The starting design is a 94-residue minibinder that lays its first strand alongside a strand of its target, a bacterial DUF2283 domain-containing protein, and rests side chains from its other strands on the neighbouring surface.

Target sequence: MKSTRLTYDPEGDILYITFGQSTPATGYQLSDQILLRVNPQTQQAAGLMLSNFSIHLQENYDLPLPGLNEEPETKAHLLHILQTAPVNHFLQLTEDQQDVSARLRHPTLQEALVG

Starting design: QELKATFEFDDKNLSHLYIFPANNQDAVELESDDGEVIRLLGVIRAKDSDGKYSVFALLSVKKGGKSSNKLVQVLESESEKISPSEVLRKAVSQ

A model of the two together, with the target as the first chain:
């Protein structure tokens, strides 16, 4: 049975997202504000850590992911994880040639909580 | 001092998860009788497989020049869509 857990730390302004049961995982620091955790046995997303979360909610801008280039042999796998569920429920990627950025996924008007 | 909020969803019951900012909406804040200014910073909304919603409001609470954030569950979400103003009002009244 899979579950997703959201934990918000107001002192750090950090949203922690855990996919499935909490297990040891490899951390990939994609940027100063985004850490992706991957289960080394299943090679599936185990979690996300999003720093400055309230700022991204208010301004929502593209954040470069230079960490993707630090391990070139894993880059394609990490991109696949980021572009599929469950991570793509939270992040939207933009690729400009070889540069990859992420922002919080904004729902369309038909998906949004709109008054 | 460090107050964390944790919410857990069963993936079978979580069919959609939306995060949207409040920054381009009407001013979405309230002032309480004791001088607190409470602003809605954003909403996390999840719909389970039964069509029931869980709604969480990220709030900024400002009093006396101090500001802190908190995440509050809006306990009774009856609508498929809910306005930011209604989210804020419900979150504060709980």
């Amino acid at each position: 049975m899979k579950s997703t857990r959201l934990t918000y730390d107001p002192e750090g302004d950090i949203l922690y997202i855990t996919f499935g049961q909490s297990t040891p995982a490899t951390g990939y620091q994609l940027s100063d504000q985004i850490l992706l955790r991957v289960n080394p046995q299943t090679q599936q997303a185990a979690g996300l850590m999003l720093s400055n979360f309230s700022i991204h909610l208010q301004e929502n801008y593209d954040l470069p992911l230079p960490g993707l280039n630090e391990e070139p042999e894993t880059k394609a796998h990490l991109l696949h994880i980021l572009q599929t569920a469950p991570v793509n429920h939270f992040l939207q990627l933009t690729e400009d040639q070889q540069d990859v950025s992420a922002r919080l996924r904004h729902p369309t008007l038909q998906e949004a909580l709109v008054g | 001092q460090e107050l964390k909020a944790t919410f857990e969803f069963d993936d079978k019951n979580l069919s959609h998860l939306y995060i949207f900012p409040a920054n381009n909406q009407d001013a979405v804040e309230l002032e309480s009788d004791d001088g607190e200014v409470i602003r809605l910073l954003g909403v996390i909304r999840a719909k389970d497989s039964d069509g029931k919603y869980s709604v969480f409001a990220l709030l900024s609470v400002k009093k006396g020049g101090k500001s802190s954030n908190k995440l509050v569950q809006v306990l009774e979400s009856e609508s498929e869509k809910i306005s930011p103003s209604e989210v804020l009002r419900k979150a504060v009244s709980q």

Binder A5, F7 and F9 form backbone hydrogen bonds with target Y8, L6 and T4, respectively. Binder I44, L58, N69 and L71 cover the patch around target Y8 and F53, while the binder's second strand reaches target F90 and P107. All structures and binding outcomes here are computed, and none has been measured. Each design is made from, and compared with, the best so far, called the reference.

Binder Q1 has no lasting target contact, and A5 pairs with the backbone of target Y8. What consequence do Q1->N and A5->V have for binding?

Prediction: Essentially none, so the reference stays. V5 keeps the hydrogen bond, as might be expected of a contact made by the backbone.

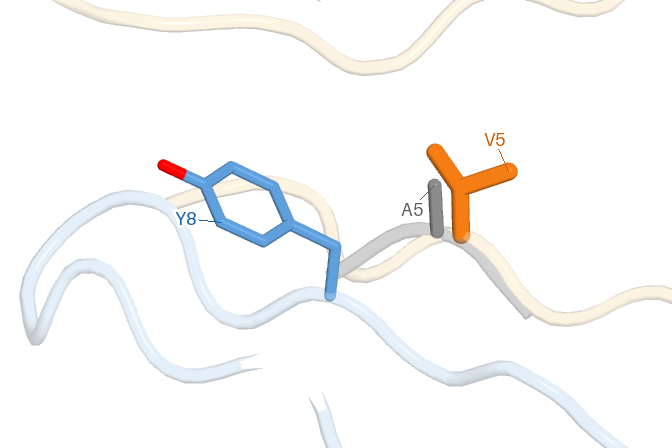
A5->V beside target Y8, with the old side chain gray, the new one orange and the target blue. Dashes in these pictures mark polar contacts in a single prediction; the text goes by what most predictions agree on, which may be fewer bonds.

Binder I19 rests on target F90, and F20 on target P107 and L113. Does the design with I19->L and F20->M bind more tightly or more loosely than the reference?

Prediction: Neither; it binds about as well and is not kept. L19 meets target F53 and L104, M20 meets target P107 and V114, and binder N23 loses target Q58. One set of hydrophobic contacts seems to stand in for another.

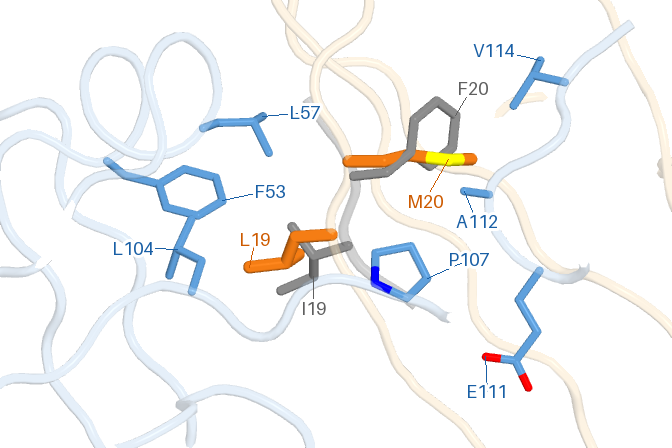
I19->L and F20->M among target F53, L104, P107 and V114.

Binder V43 grazes target L113, while E78 makes no steady contact. What do V43->E and E78->K do to affinity?

Prediction: They raise it, and this design becomes the reference. E43 only brushes target L57, and K78 stays free of the target. Binder Y53 gains contact with target G115, while binder N23 loses its hydrogen bond to target Q58. These contacts do not clearly explain the gain.

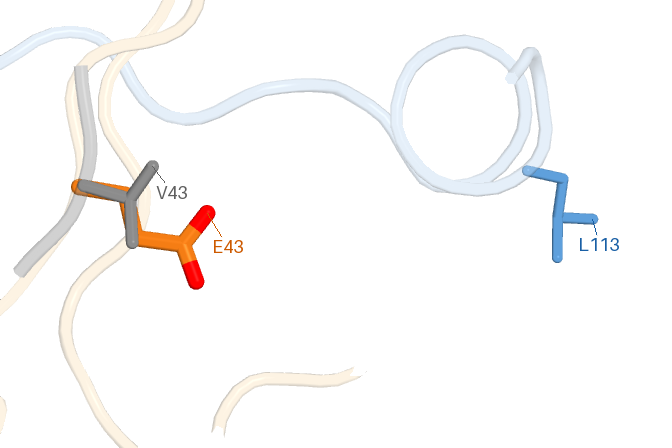
V43->E near target L113.

Binder E43 brushes target L57, while N69 lies against target Y8 and hydrogen-bonds to it and to target S54. How do E43->L and N69->P affect binding?

Prediction: It becomes much weaker, and the reference stays. The binder has no reliable placement. Proline cannot supply asparagine's side-chain hydrogen bonds and may distort the strand, though L43 could contribute too.

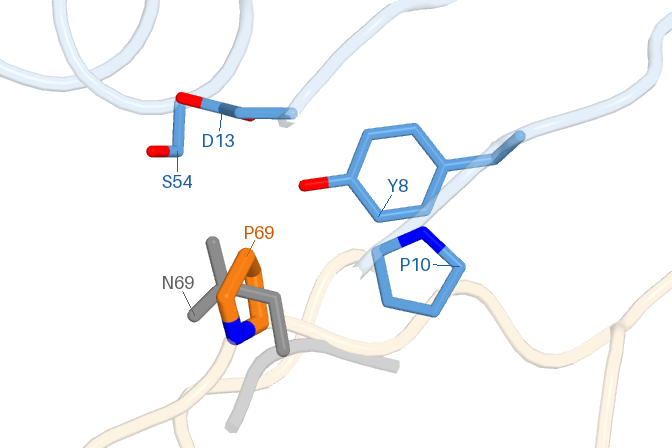
N69->P with target Y8, P10, D13 and S54.

In the reference, binder I19 touches target L57 and L104, and L71 touches target Y8. Is binding tighter or looser with I19->E and L71->F?

Prediction: Far looser, so both are dropped. E19 only skims target L57 and P107, while F71 contacts target L6, Y8 and L15. The binder shifts, its D11 losing contacts with target K2 and S3, and its F20 with target P107. A charge in a hydrophobic patch, the bulkier ring, or both may be responsible.

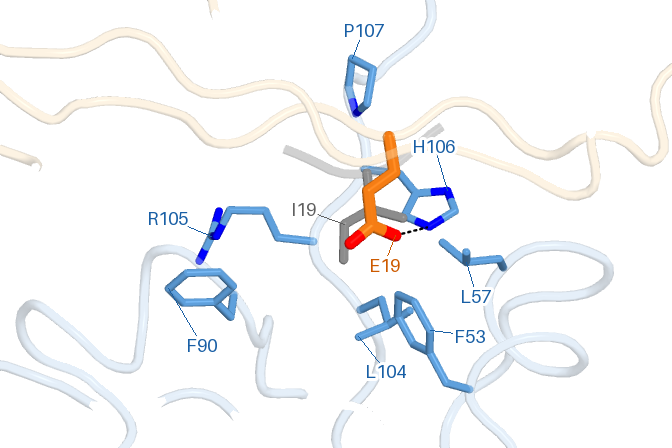
I19->E among target F53, L57, L104 and P107.

Binder E8 hydrogen-bonds to target S3 and forms a salt bridge with target R5; L58 nestles among target Y8, F53, S54 and L57. What happens to affinity with E8->A and L58->A?

Prediction: It falls sharply, and neither is kept. No dependable complex emerges, plausibly because alanine is too short to replace either the polar links or the hydrophobic filling.

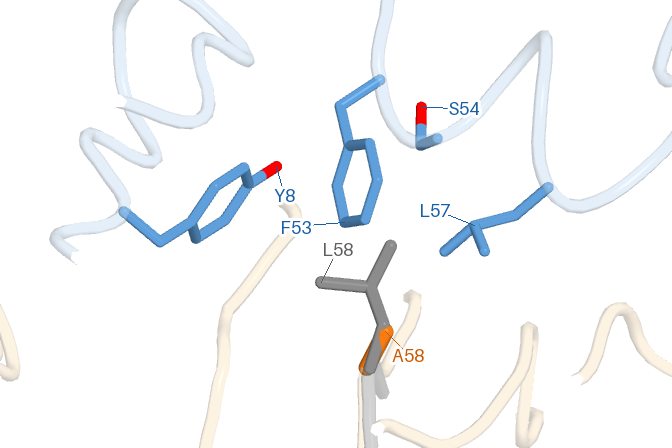
L58->A facing target Y8, F53, S54 and L57.

Binder K12 lightly touches target K2, and L41 leans on target Q58. What follows for binding from K12->W and L41->S?

Prediction: It weakens greatly, and the reference stands. W12 packs against and hydrogen-bonds to target T4, but S41 scarcely reaches target L57 and Q58. Elsewhere the binder gains contacts with target P10 and A112, while its E8 loses target S3 and its D10 loses target M1. The losses apparently outweigh the gains.

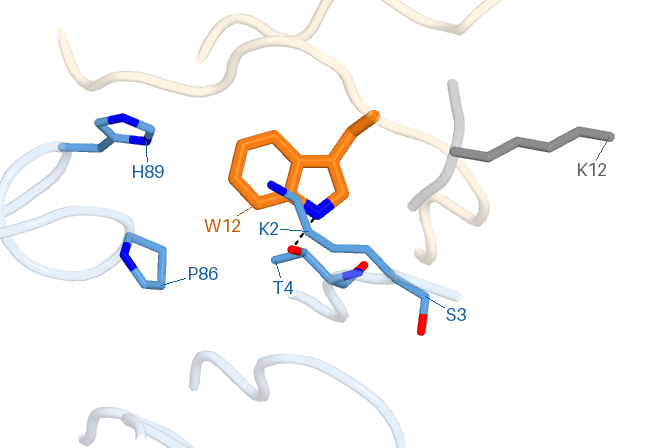
K12->W near target K2, T4 and H89, with the old binder laid onto the new pose.

Binder F20 sits on target P107 and A112, and I44 on target L6 and F53. Does a design with F20->Y and I44->R hold the target more tightly or more loosely?

Prediction: Much more loosely, and it is set aside. Its position on the target is uncertain. Burying arginine against hydrophobic residues is probably costly, although the tyrosine's effect cannot be separated.

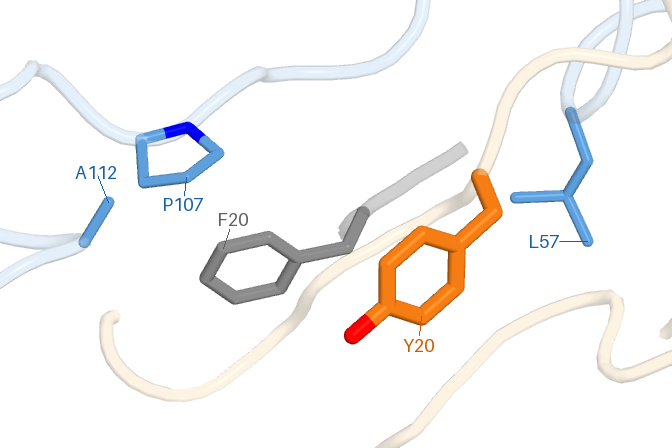
F20->Y near target L57, P107 and A112, with the variant laid onto the earlier pose.

Binder E8 engages target S3 and R5, and L71 lies against target Y8. What do E8->P and L71->K do to affinity?

Prediction: They lower it steeply and are discarded. No trustworthy pose results. Proline may disrupt the pairing strand, and lysine puts a charge where leucine meets an aromatic ring.

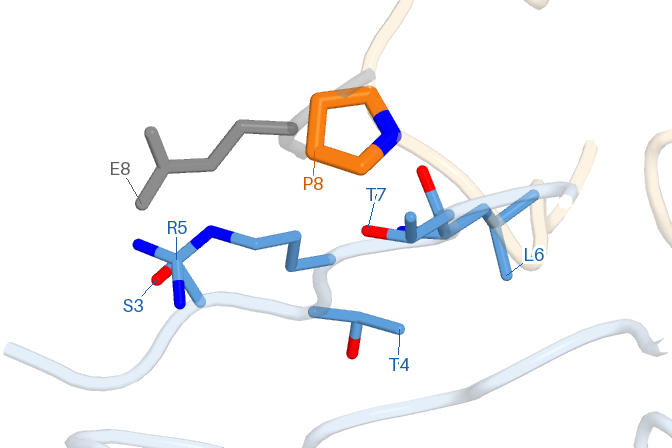
E8->P along target S3 to T7, with the variant laid onto the earlier pose.

Binder F9 pairs with the backbone of target T4 and touches target L6; N69 hydrogen-bonds to target Y8 and S54. What consequence do F9->S and N69->M have for binding?

Prediction: It becomes far weaker, leaving the reference in place. The binder cannot be placed with confidence, perhaps because serine gives up the ring's packing and methionine the amide's hydrogen bonds.

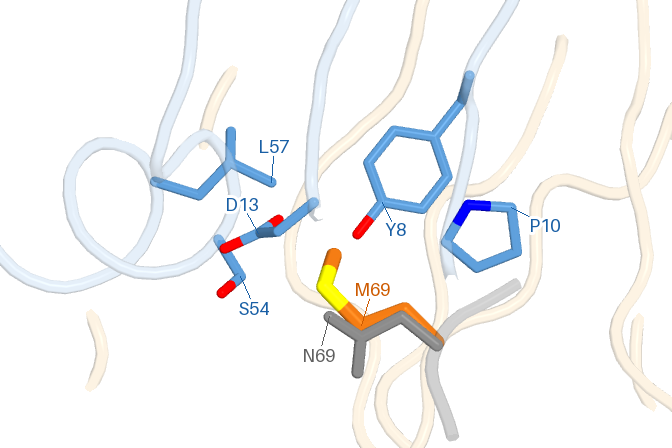
N69->M with target Y8, S54 and L57.

Binder K12 grazes target K2, and L17 rests on target H89 and F90. Is the design with K12->D and L17->V a tighter or a looser binder?

Prediction: Tighter, and it becomes the reference. D12 contacts target M1 and K2, hydrogen-bonding to the latter's backbone, and V17 keeps both of leucine's partners. Binder D11 loses a hydrogen bond to the backbone of target T4, and binder F20 loses target A112. An acid may suit the nearby target lysine better, but either substitution could supply the gain.

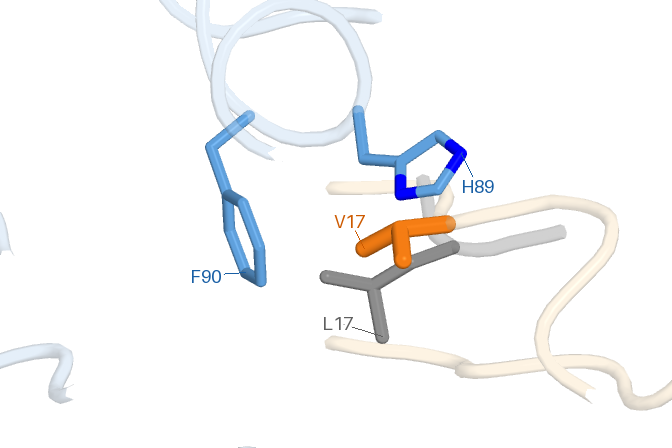
L17->V against target H89 and F90.

Binder H16 just reaches target E111, and Y18 lies on target P107 and E111. What happens to affinity with H16->E and Y18->A?

Prediction: It rises, and both are carried into a new reference. E16 skims target V114, and A18 retains only target P107. The large ring seems dispensable, but the contacts leave the improvement unexplained.

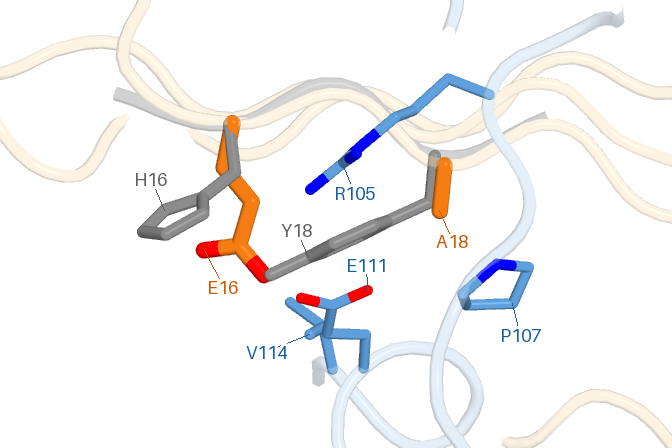
Y18->A and H16->E near target R105, P107, E111 and V114.

Binder A5 and F7 pair with the backbone of target Y8 and L6. How do A5->Q and F7->H affect binding?

Prediction: It is about unchanged, and the reference stays. Both hydrogen bonds persist, which suggests that the backbone matters more than the side chains here.

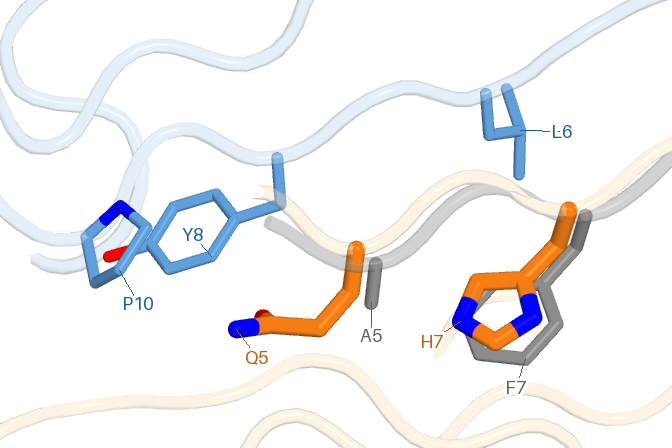
A5->Q and F7->H beside target L6, Y8 and P10.

Binder S15 has no steady target contact, and P84, in a helix, brushes target L113. Do S15->G and P84->G make binding tighter or looser?

Prediction: Looser, so neither is kept. G15 grazes target H89, and G84 has no lasting contact. Binder I19 gains target F90 but loses its backbone hydrogen bond with target R105, and binder P21 loses target Q58. Glycine's flexibility may unsettle the second strand.

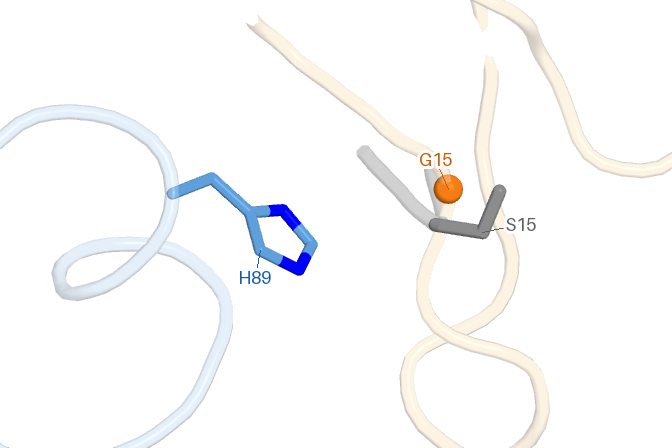
S15->G near target H89.

Binder K4 lies across target T7 and D9, and F7 pairs with target L6. What do K4->L and F7->H do to affinity?

Prediction: They lower it, and the reference holds. L4 and H7 keep the same partners, so the contacts offer no explanation.

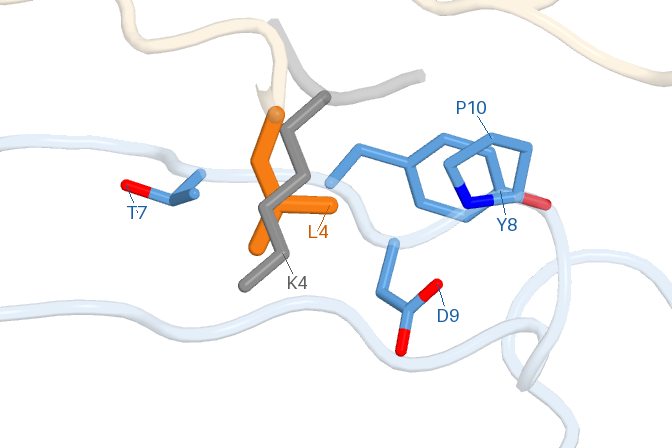
K4->L beside target T7, Y8, D9 and P10.

Binder V17 touches target H89 and F90, and L71 touches target Y8. What follows for binding from V17->E and L71->V?

Prediction: It becomes much weaker, and both are dropped. No reliable arrangement is found. Glutamate probably fits poorly against target F90, and valine may be too short to cover target Y8.

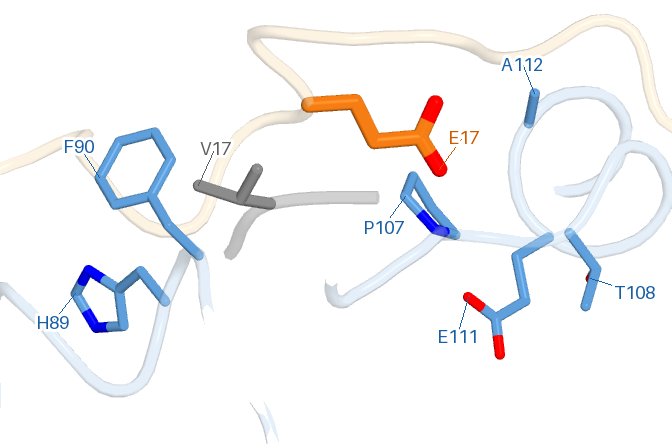
V17->E among target H89, F90, P107 and E111.

Binder K4 contacts target T7 and D9, while D11 now only skims target K2 and S3. Does the design with K4->L and D11->T bind more tightly or more loosely?

Prediction: Neither; it roughly matches the reference, which stays. L4 keeps lysine's contacts, T11 hydrogen-bonds to target K2, S3 and T4, and binder D10 regains target M1, all without a net benefit. Since K4->L and F7->H each appear in a neutral design, their effects seem to depend on the accompanying substitution.

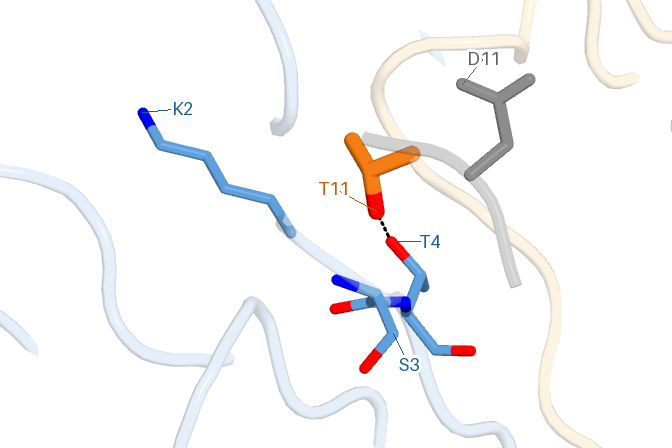
D11->T beside target K2, S3 and T4.

Binder F9 pairs with target T4 and packs against it and target L6; D10 has no steady contact in the reference. What happens to affinity with F9->Y and D10->E?

Prediction: It falls, and neither is kept. Y9 still touches target L6 but moves its backbone hydrogen bond there from target T4. E10 hydrogen-bonds to target S3 and forms a salt bridge with target R5. The strand appears to slip into a less favorable register.

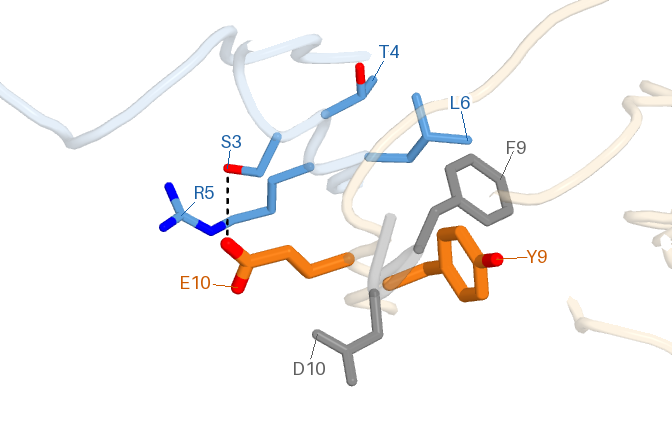
F9->Y and D10->E along target S3 to L6, with the old binder laid onto the new pose.

The best design overall carries K12->D, H16->E, L17->V, Y18->A, V43->E and E78->K. It is predicted to bind far better than the starting design, with a confidently modelled interface.

Final design: QELKATFEFDDDNLSEVAIFPANNQDAVELESDDGEVIRLLGEIRAKDSDGKYSVFALLSVKKGGKSSNKLVQVLESKSEKISPSEVLRKAVSQ

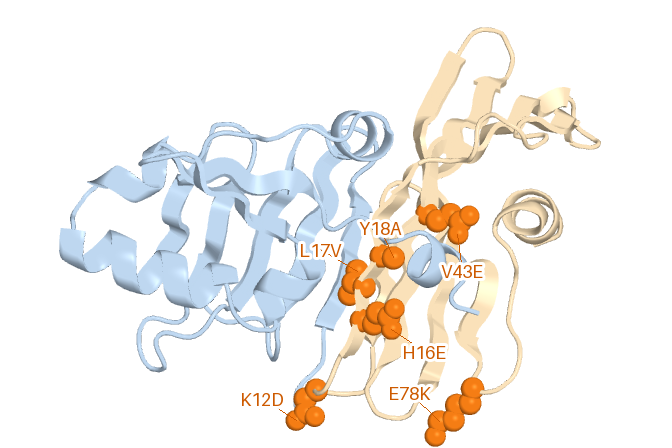
The final complex, with the target pale blue, the binder pale orange and the side chains that differ from the start as orange spheres.

What does this target want from a binder?

The predictions favor a strand that pairs binder positions 5, 7 and 9 with target Y8, L6 and T4. Side chains can vary at 5 and, with some caution, at 7, while the best design keeps glutamate at 8 for target S3 and R5 and phenylalanine at 9 for packing.

They also favor hydrophobic side chains at binder 19, 44, 58 and 71, over target L6, Y8, F53 and L57, with a hydrogen-bonding asparagine at binder 69 and leucine at binder 41 against target Q58. An aliphatic residue at binder 17 suits target H89 and F90, alanine suffices at binder 18, and aspartate fits at binder 12 beside target K2.

Because the substitutions come in pairs, each single-position preference is an inference. With that limit, the predictions argue against charges in the hydrophobic patches, proline at binder 8 or 69, glycines at 15 and 84, and much smaller side chains at 9, 41 or 58.